Nanobody design against a bacterial plasmid stabilization system protein

The nanobody covered a patch of β-strands and neighbouring loops on its target, a bacterial plasmid stabilization system protein, where aromatic side chains lay among charged ones. Nothing was tested at the bench: all structures and effects on binding are model predictions.

Target sequence: MKWRIGYSKEADKFIQKHNIRIEVREEMKKFLIKMKGENVNIDLRKLSGEWKGYYRLRKGKLRIIFEVSKSERFLFVEKIDFRGDVYK

Starting nanobody: QVQLVESGGGLVQAGGSLRLSCAASGYTFILREMGWYRQAPGKERELVAGIRILNGTTYYADSVKGRFTISRDNAKNTVYLQMNSLKPEDTAVYYCAAKVSKLSGPDYWGQGTQVTVSS

Here is the predicted structure of the unmutated complex.
């Protein structure tokens, strides 16, 4: 099963600025493993309110907000930031 | 490029119903949300309803919750707004809009369709 990952303009800028594309891709792969029902260690939360339908994944200071289409086998990364990071 | 074409507007009496349609064409692969905004004379354009294309989540302005329903045809790039229990204050030009991300404002707009609700 082949999945595709897309990125918002904002997320792509953040990835490039911090050179973290490999790290983000690996966390998205972990999400896919968890979605198959396999046991994997990820800090994942389903969001509500304005972000209903999105997930938040955390790894250390990294936070990834994304949505998934199972029917299209597509992950769309909407936003990435560093938790507690006041640097900008 | 993406084009949005609305249809279904018109004149209706209070308590009545209308169904708006919005067809997207062109490079629609990049779209992540489609929805409806409206603008009454002398007022700012406001969100009415939206739908996330990938996950199907819907959003409604408080003023239309329970009366309006947004839906999407999975096989088509077409979004519908079913408007029930219409009130005179729903009178406005209704615009279809599409976004390439949640955090951006609308990136594409239709030309608008007039909805007039008489008392």
């Amino acid at each position: 099963m082949k999945w595709r990952i897309g990125y918002s303009k904002e997320a792509d800028k953040f990835i490039q600025k911090h050179n973290i594309r490999i790290e983000v891709r690996e966390e998205m792969k972990k999400f896919l493993i968890k979605m198959k029902g396999e046991n994997v260690n990820i800090d994942l939360r389903k969001l509500s309110g304005e972000w209903k339908g999105y997930y938040r994944l955390r790894k250390g200071k990294l936070r990834i907000i994304f949505e998934v289409s199972k029917s299209e086998r597509f992950l769309f990364v909407e936003k990435i930031d560093f938790r507690g990071d006041v640097y900008k | 490029q993406v084009q949005l074409v609305e249809s279904g507007g018109g004149l209706v009496q209070a308590g009545g119903s209308l169904r708006l349609s919005c067809a997207a064409s062109g490079y629609t692969f990049i779209l992540r949300e489609m929805g409806w905004y409206r603008q009454a004379p002398g007022k700012e354009r406001e969100l009415v309803a939206g739908i996330r294309i990938l996950n199907g989540t819907t959003y409604y302005a408080d003023s239309v919750k329970g009366r309006f329903t947004i839906s999407r045809d999975n096989a088509k790039n077409t979004v519908y707004l079913q408007m029930n229990s219409l009130k005179p204050e729903d009178t406005a030009v209704y615009y279809c809009a599409a976004k390439v991300s949640k955090l951006s404002g609308p990136d594409y707009w239709g030309q608008g369709t007039q909805v007039t609700v008489s008392s």

Residues are numbered sequentially along each chain, without an antibody numbering scheme. At the start, the binder's CDR1 and CDR2 shared the target's F74 and F76, CDR2 also reached the loop from K52 to Y54, and CDR3 lay against W51 and E78. Each trial made changes to the incumbent, the best design so far, and these were kept only if the variant replaced it.

Trial 1. R32Y in CDR1 was paired with V100Y in CDR3. The binder's R32 had rested on the target's F74 and F76, while V100 only grazed F76. Predicted affinity fell sharply, and the starting design remained the incumbent. The model could not place the variant reliably, so no new contacts could be read. Arginine can lay its flat, charged tip against aromatic rings, and tyrosine may have suited that spot less well, although added bulk at position 100 could also have been responsible.

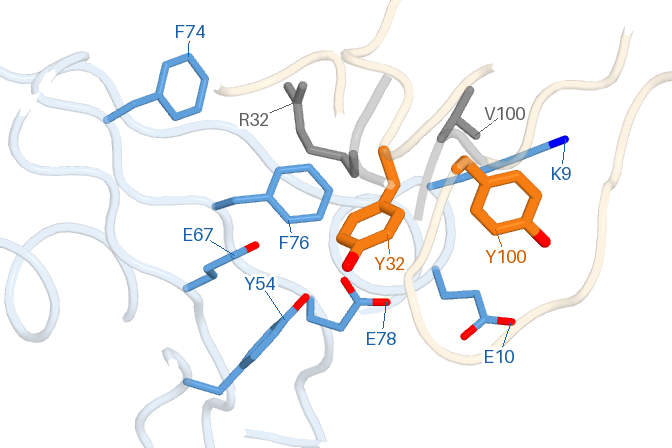
R32Y and V100Y near the target's F74, F76 and E78, with old side chains gray, new ones orange and target residues blue. Each close-up shows one of several predicted models, with close polar atoms joined by dashes; only those that persist from model to model count as bonds in the text.

Trial 2. The changes were L54Y in CDR2 and K102D in CDR3. The binder's L54 had sat among the target's E67, S69, F74 and F76. Its K102 had lain along the target's W51, Y54 and E78, hydrogen bonding to the backbone of E50 and, through its own backbone, to E78. The variant came out far behind in the prediction, with no dependable binding mode. Aspartate plausibly lacked lysine's reach and brought negative charge near two glutamates, while tyrosine may have crowded the leucine's site.

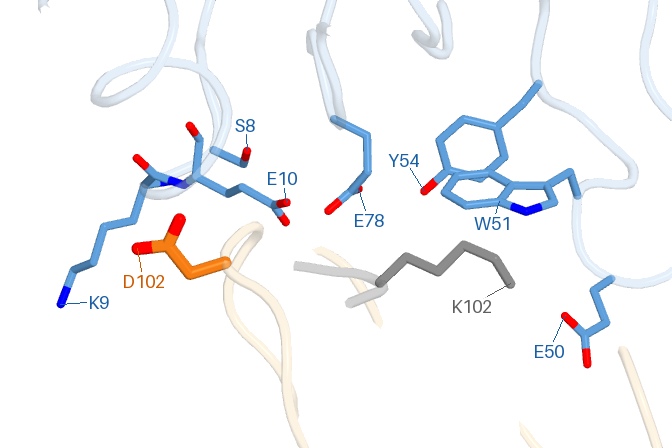
K102D, laid onto the earlier design's pose, near the target's E50, W51, Y54 and E78.

Trial 3. F29K in CDR1 accompanied T57V in CDR2. The binder's F29 had no lasting contact, whereas T57 had touched the target's K52 and hydrogen bonded to its backbone. Predicted affinity increased, and this variant became the incumbent. V57 still leaned on K52 without the hydrogen bond, and K29 stayed clear of the target. The binder's R52 also lost its hydrogen bond to the target's Y54 and its salt bridges with E67 and E78. The contacts did not explain the gain, but they suggested that these polar links were dispensable.

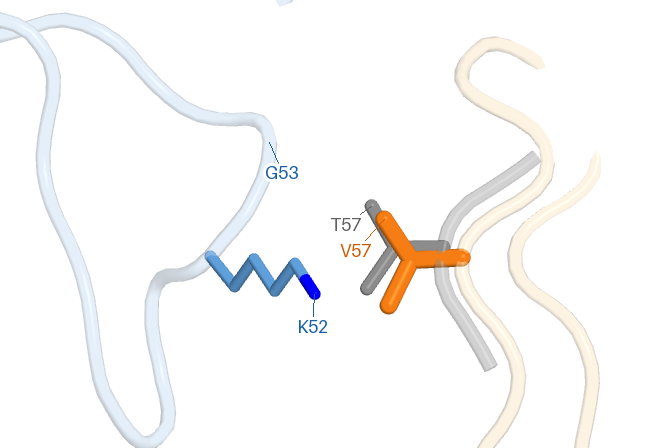
T57V beside the target's K52 and G53.

Trial 4. L54F was combined with V100A, altering the binder's leucine against the target's E67, S69, F74 and F76 and its valine at the edge of F76. The pair was expected to reduce affinity greatly. No trustworthy complex emerged. Phenylalanine is hydrophobic like leucine, but its broad, rigid ring may have fitted poorly, and an effect of the smaller alanine could not be excluded.

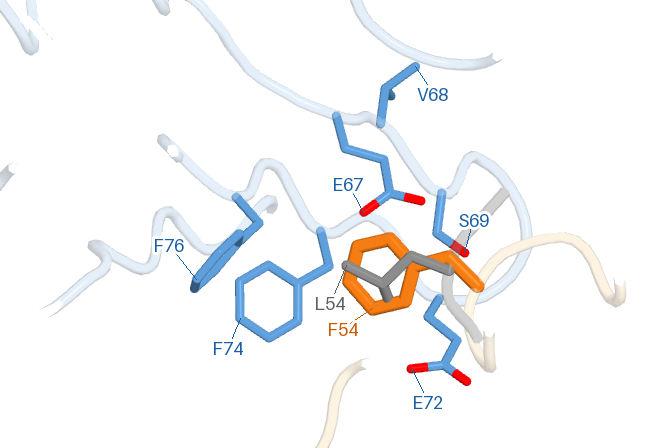
L54F with the target's E67, S69, F74 and F76.

Trial 5. Both R52Y and V57I lay in CDR2. In the incumbent, the binder's R52 hydrogen bonded to the backbone of the target's E50, and V57 touched the target's K52. The result was far inferior by the score, and its position on the target was uncertain. A stiff ring at position 52 or an extra carbon at 57 may have obstructed the approach to this target loop.

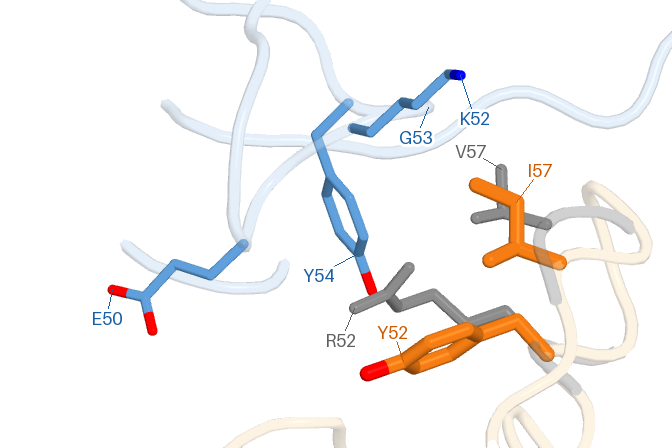
V57I and R52Y near the target's E50, K52, G53 and Y54.

Trial 6. N55Q in CDR2 came with S101G in CDR3. The binder's N55 had lain against the target's G53, hydrogen bonding to its backbone and to E67, while S101 brushed S8 and E78. Predicted affinity decreased steeply, and the model found no convincing placement. Glutamine's longer side chain may have carried the amide past its partners, or glycine may have loosened CDR3.

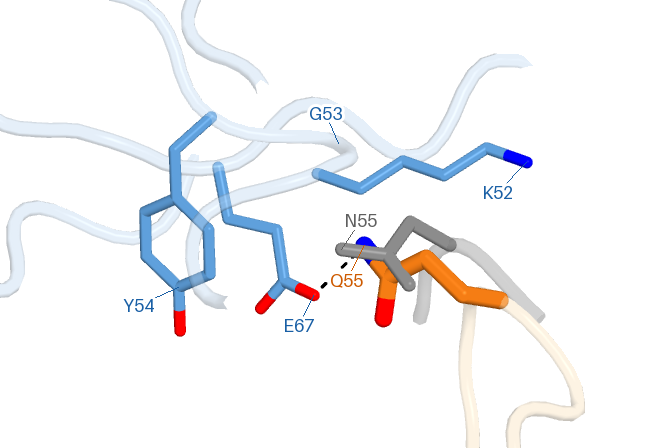
N55Q near the target's G53, Y54 and E67.

Trial 7. R52G removed the CDR2 side chain that reached the backbone of the target's E50, and D107A replaced a CDR3 aspartate with no persistent contact. The variant came out ahead in the prediction and took over as incumbent. Neither new residue held on to the target. Elsewhere, the binder's L103 gained side-chain contact and a backbone hydrogen bond with the target's E78, while N55 lost its bond to the G53 backbone. Removing the arginine may have let CDR3 settle closer to the strand, though D107A could equally have reshaped that loop.

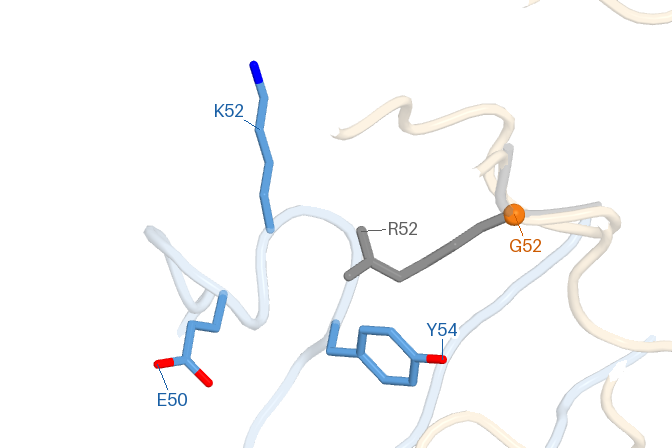
R52G near the target's E50, K52 and Y54.

Trial 8. L54F returned, this time with S101T. The binder's L54 still lay against the target's E67, S69, F74 and F76, and S101 now hydrogen bonded to E78. Predicted affinity fell a long way, leaving no credible pose to inspect. A second setback with phenylalanine cast suspicion on its size, but threonine's added methyl group might also have turned the hydroxyl away from E78.

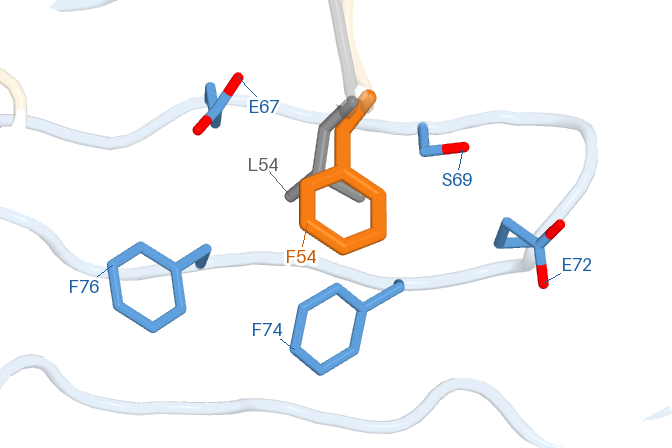
L54F beside the target's E67, S69, F74 and F76.

Trial 9. V57T restored the original threonine where the binder's valine met the target's K52, and S101R replaced the serine bonded to E78. Together they were expected to reduce affinity substantially, and the variant could not be placed with confidence. T57 had been compatible with a defined interface in the starting design, making arginine the likelier cause. Its charge complements glutamate, but it may have needed more room than the site offered.

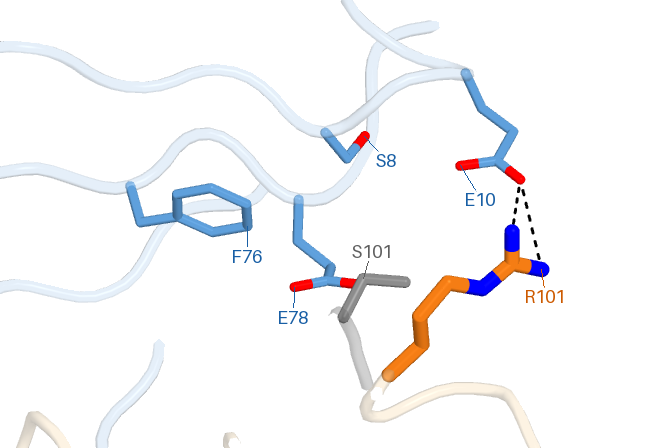
S101R near the target's S8, F76 and E78.

Trial 10. E33Q in CDR1 was joined by V100E in CDR3. The binder's E33 had no regular partner, and V100 made only glancing contact with the target's F76. Predicted affinity rose, making this the new incumbent. E100 formed a salt bridge with K9 on a target helix, and Q33 lightly touched the target's Y54. The new charge pair was an attractive explanation, although neutralizing E33 on a binder facing several glutamates may also have helped.

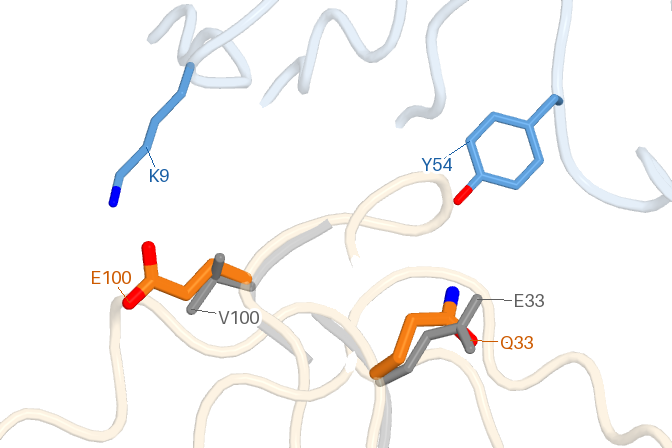
V100E and E33Q with the target's K9 and Y54.

Trial 11. L54F was paired with K102R. The binder's L54 had touched the target's E67, S69, F74 and F76, and K102 had run along W51, Y54 and E78, with hydrogen bonds to E50 and E78. By the score, the variant was far inferior. R102 reproduced the lysine's contacts, but F54 kept only S69 and F74, losing E67 and F76. This pointed to a poorly seated ring, consistent with the earlier aromatic changes at that position, without ruling out a cost from arginine.

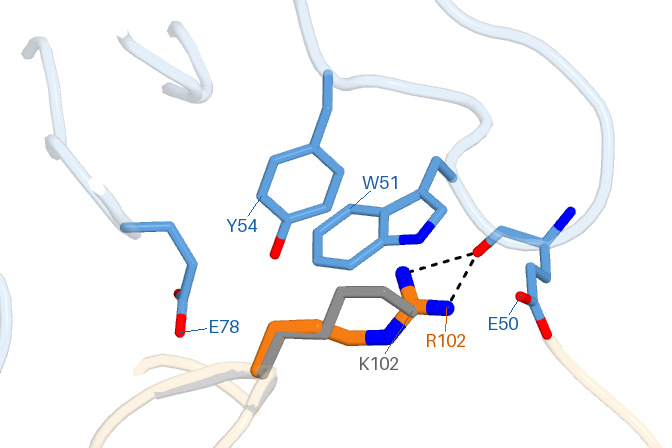
K102R against the target's E50, W51, Y54 and E78.

Trial 12. R32H and L103H introduced histidines in CDR1 and CDR3. The binder's R32 had covered the target's F74 and F76, while L103 nestled against W51, E78 and K79 and made a backbone hydrogen bond to E78. Predicted affinity decreased greatly, and no reliable pose was obtained. Histidine is shorter than arginine and more polar than leucine, so it may have been a poor substitute at either site.

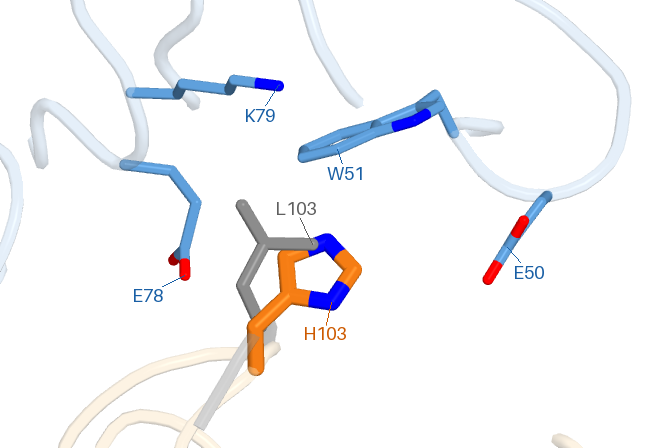
L103H near the target's W51, E78 and K79.

Trial 13. N55D was combined with L103F. The binder's N55 had hydrogen bonded to the target's E67, and L103 had occupied the surface formed by W51, E78 and K79. The variant came out well behind in the prediction, its binding mode unresolved. Aspartate probably exchanged a hydrogen bond donor for a charge repelled by E67, and phenylalanine may have been too wide to keep the CDR3 backbone against E78.

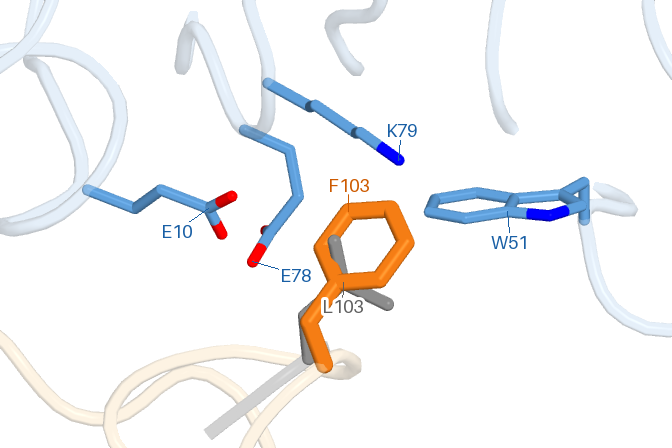
L103F beside the target's W51, E78 and K79.

Trial 14. L103F was tried with R32L, changing the binder's contacts with the target's W51, E78 and K79 on one side and F74 and F76 on the other. A large fall in predicted affinity followed. The model again offered no firm placement. Hydrophobic character alone was evidently not enough, perhaps because leucine lacked arginine's reach and charge or because phenylalanine had the wrong shape.

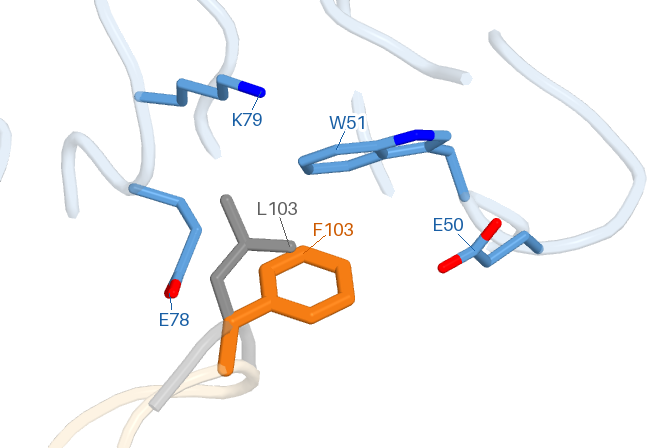
L103F with the target's E50, W51, E78 and K79.

Trial 15. R32G removed the binder's side chain on the target's F74 and F76, and N55P replaced the asparagine bonded to E67. These changes were expected to reduce affinity severely, and they gave no well-defined complex. Glycine offers nothing to cover the rings, while proline cannot donate a hydrogen bond and may have distorted CDR2.

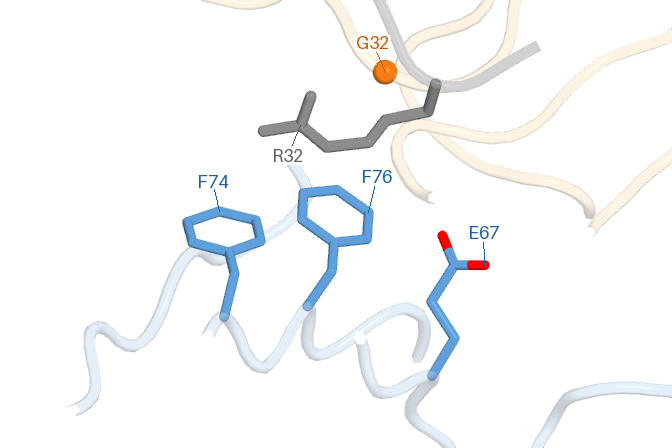
R32G near the target's E67, F74 and F76.

Trial 16. R32Y and S101T were tested together. The binder's R32 had rested on the target's F74 and F76, and S101 by now touched F76 as well as bonding to E78. The pair proved far inferior by the score, with the pose left in doubt. Each change had appeared in an earlier setback, so neither could be singled out. With neighbours on both sides, the serine may have had little space for an extra methyl group.

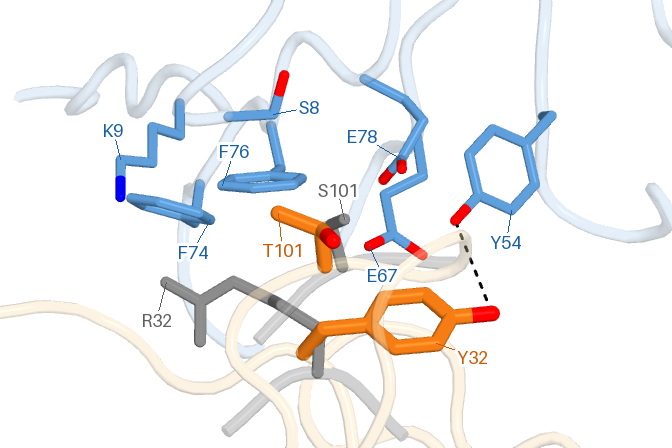
R32Y and S101T near the target's F74, F76 and E78.

Trial 17. K29F and E100V restored two starting residues. The binder's K29 had made no sustained contact, while E100 held the salt bridge with the target's K9. Predicted affinity fell markedly. F29 remained away from the target, and V100 merely skimmed F76. Loss of the salt bridge was the clearest explanation and agreed with trial 10, although an indirect effect of position 29 remained possible.

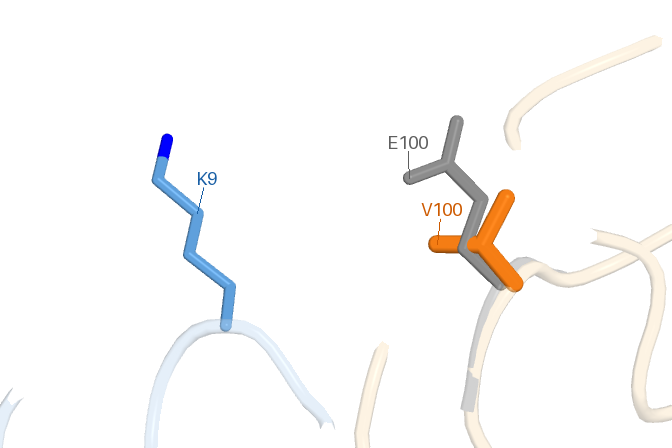
E100V beside the target's K9.

The best design was the incumbent from trial 10, carrying F29K, E33Q, R52G, T57V, V100E and D107A. It came out far ahead of the starting nanobody in the prediction, and its interface was modelled with confidence.

Final nanobody: QVQLVESGGGLVQAGGSLRLSCAASGYTKILRQMGWYRQAPGKERELVAGIGILNGVTYYADSVKGRFTISRDNAKNTVYLQMNSLKPEDTAVYYCAAKESKLSGPAYWGQGTQVTVSS

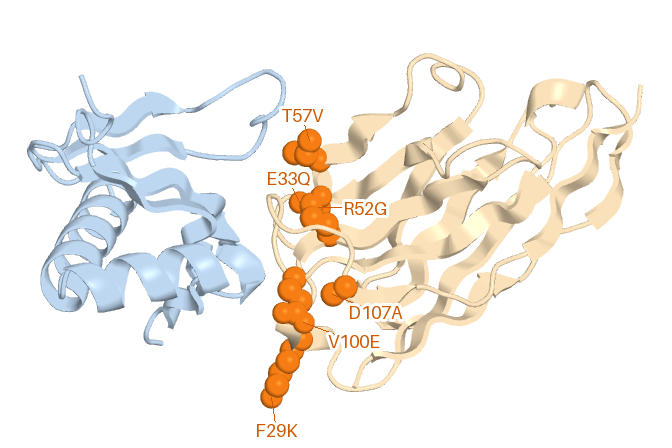
The final complex, with the target pale blue, the binder pale orange and side chains that differ from the start as orange spheres.

For this target, the predictions favored arginine at binder position 32 and leucine at 54 over the target's F74 and F76, with asparagine at 55 donating a hydrogen bond to E67 and a compact valine at 57 against K52. In CDR3, they favored glutamate at 100 opposite the target's K9, a small serine at 101 bonded to E78, lysine at 102 along the target's W51 and Y54, and leucine at 103 against W51 and K79, with the backbones of 102 and 103 bonded to E78. Binder position 52 needed no side chain. The predictions argued against rings at binder positions 54 and 103, extra bulk at 101, acidic residues at 55 and 102, and each replacement tried for R32. Because changes always came in pairs, these preferences for individual positions remained inferences.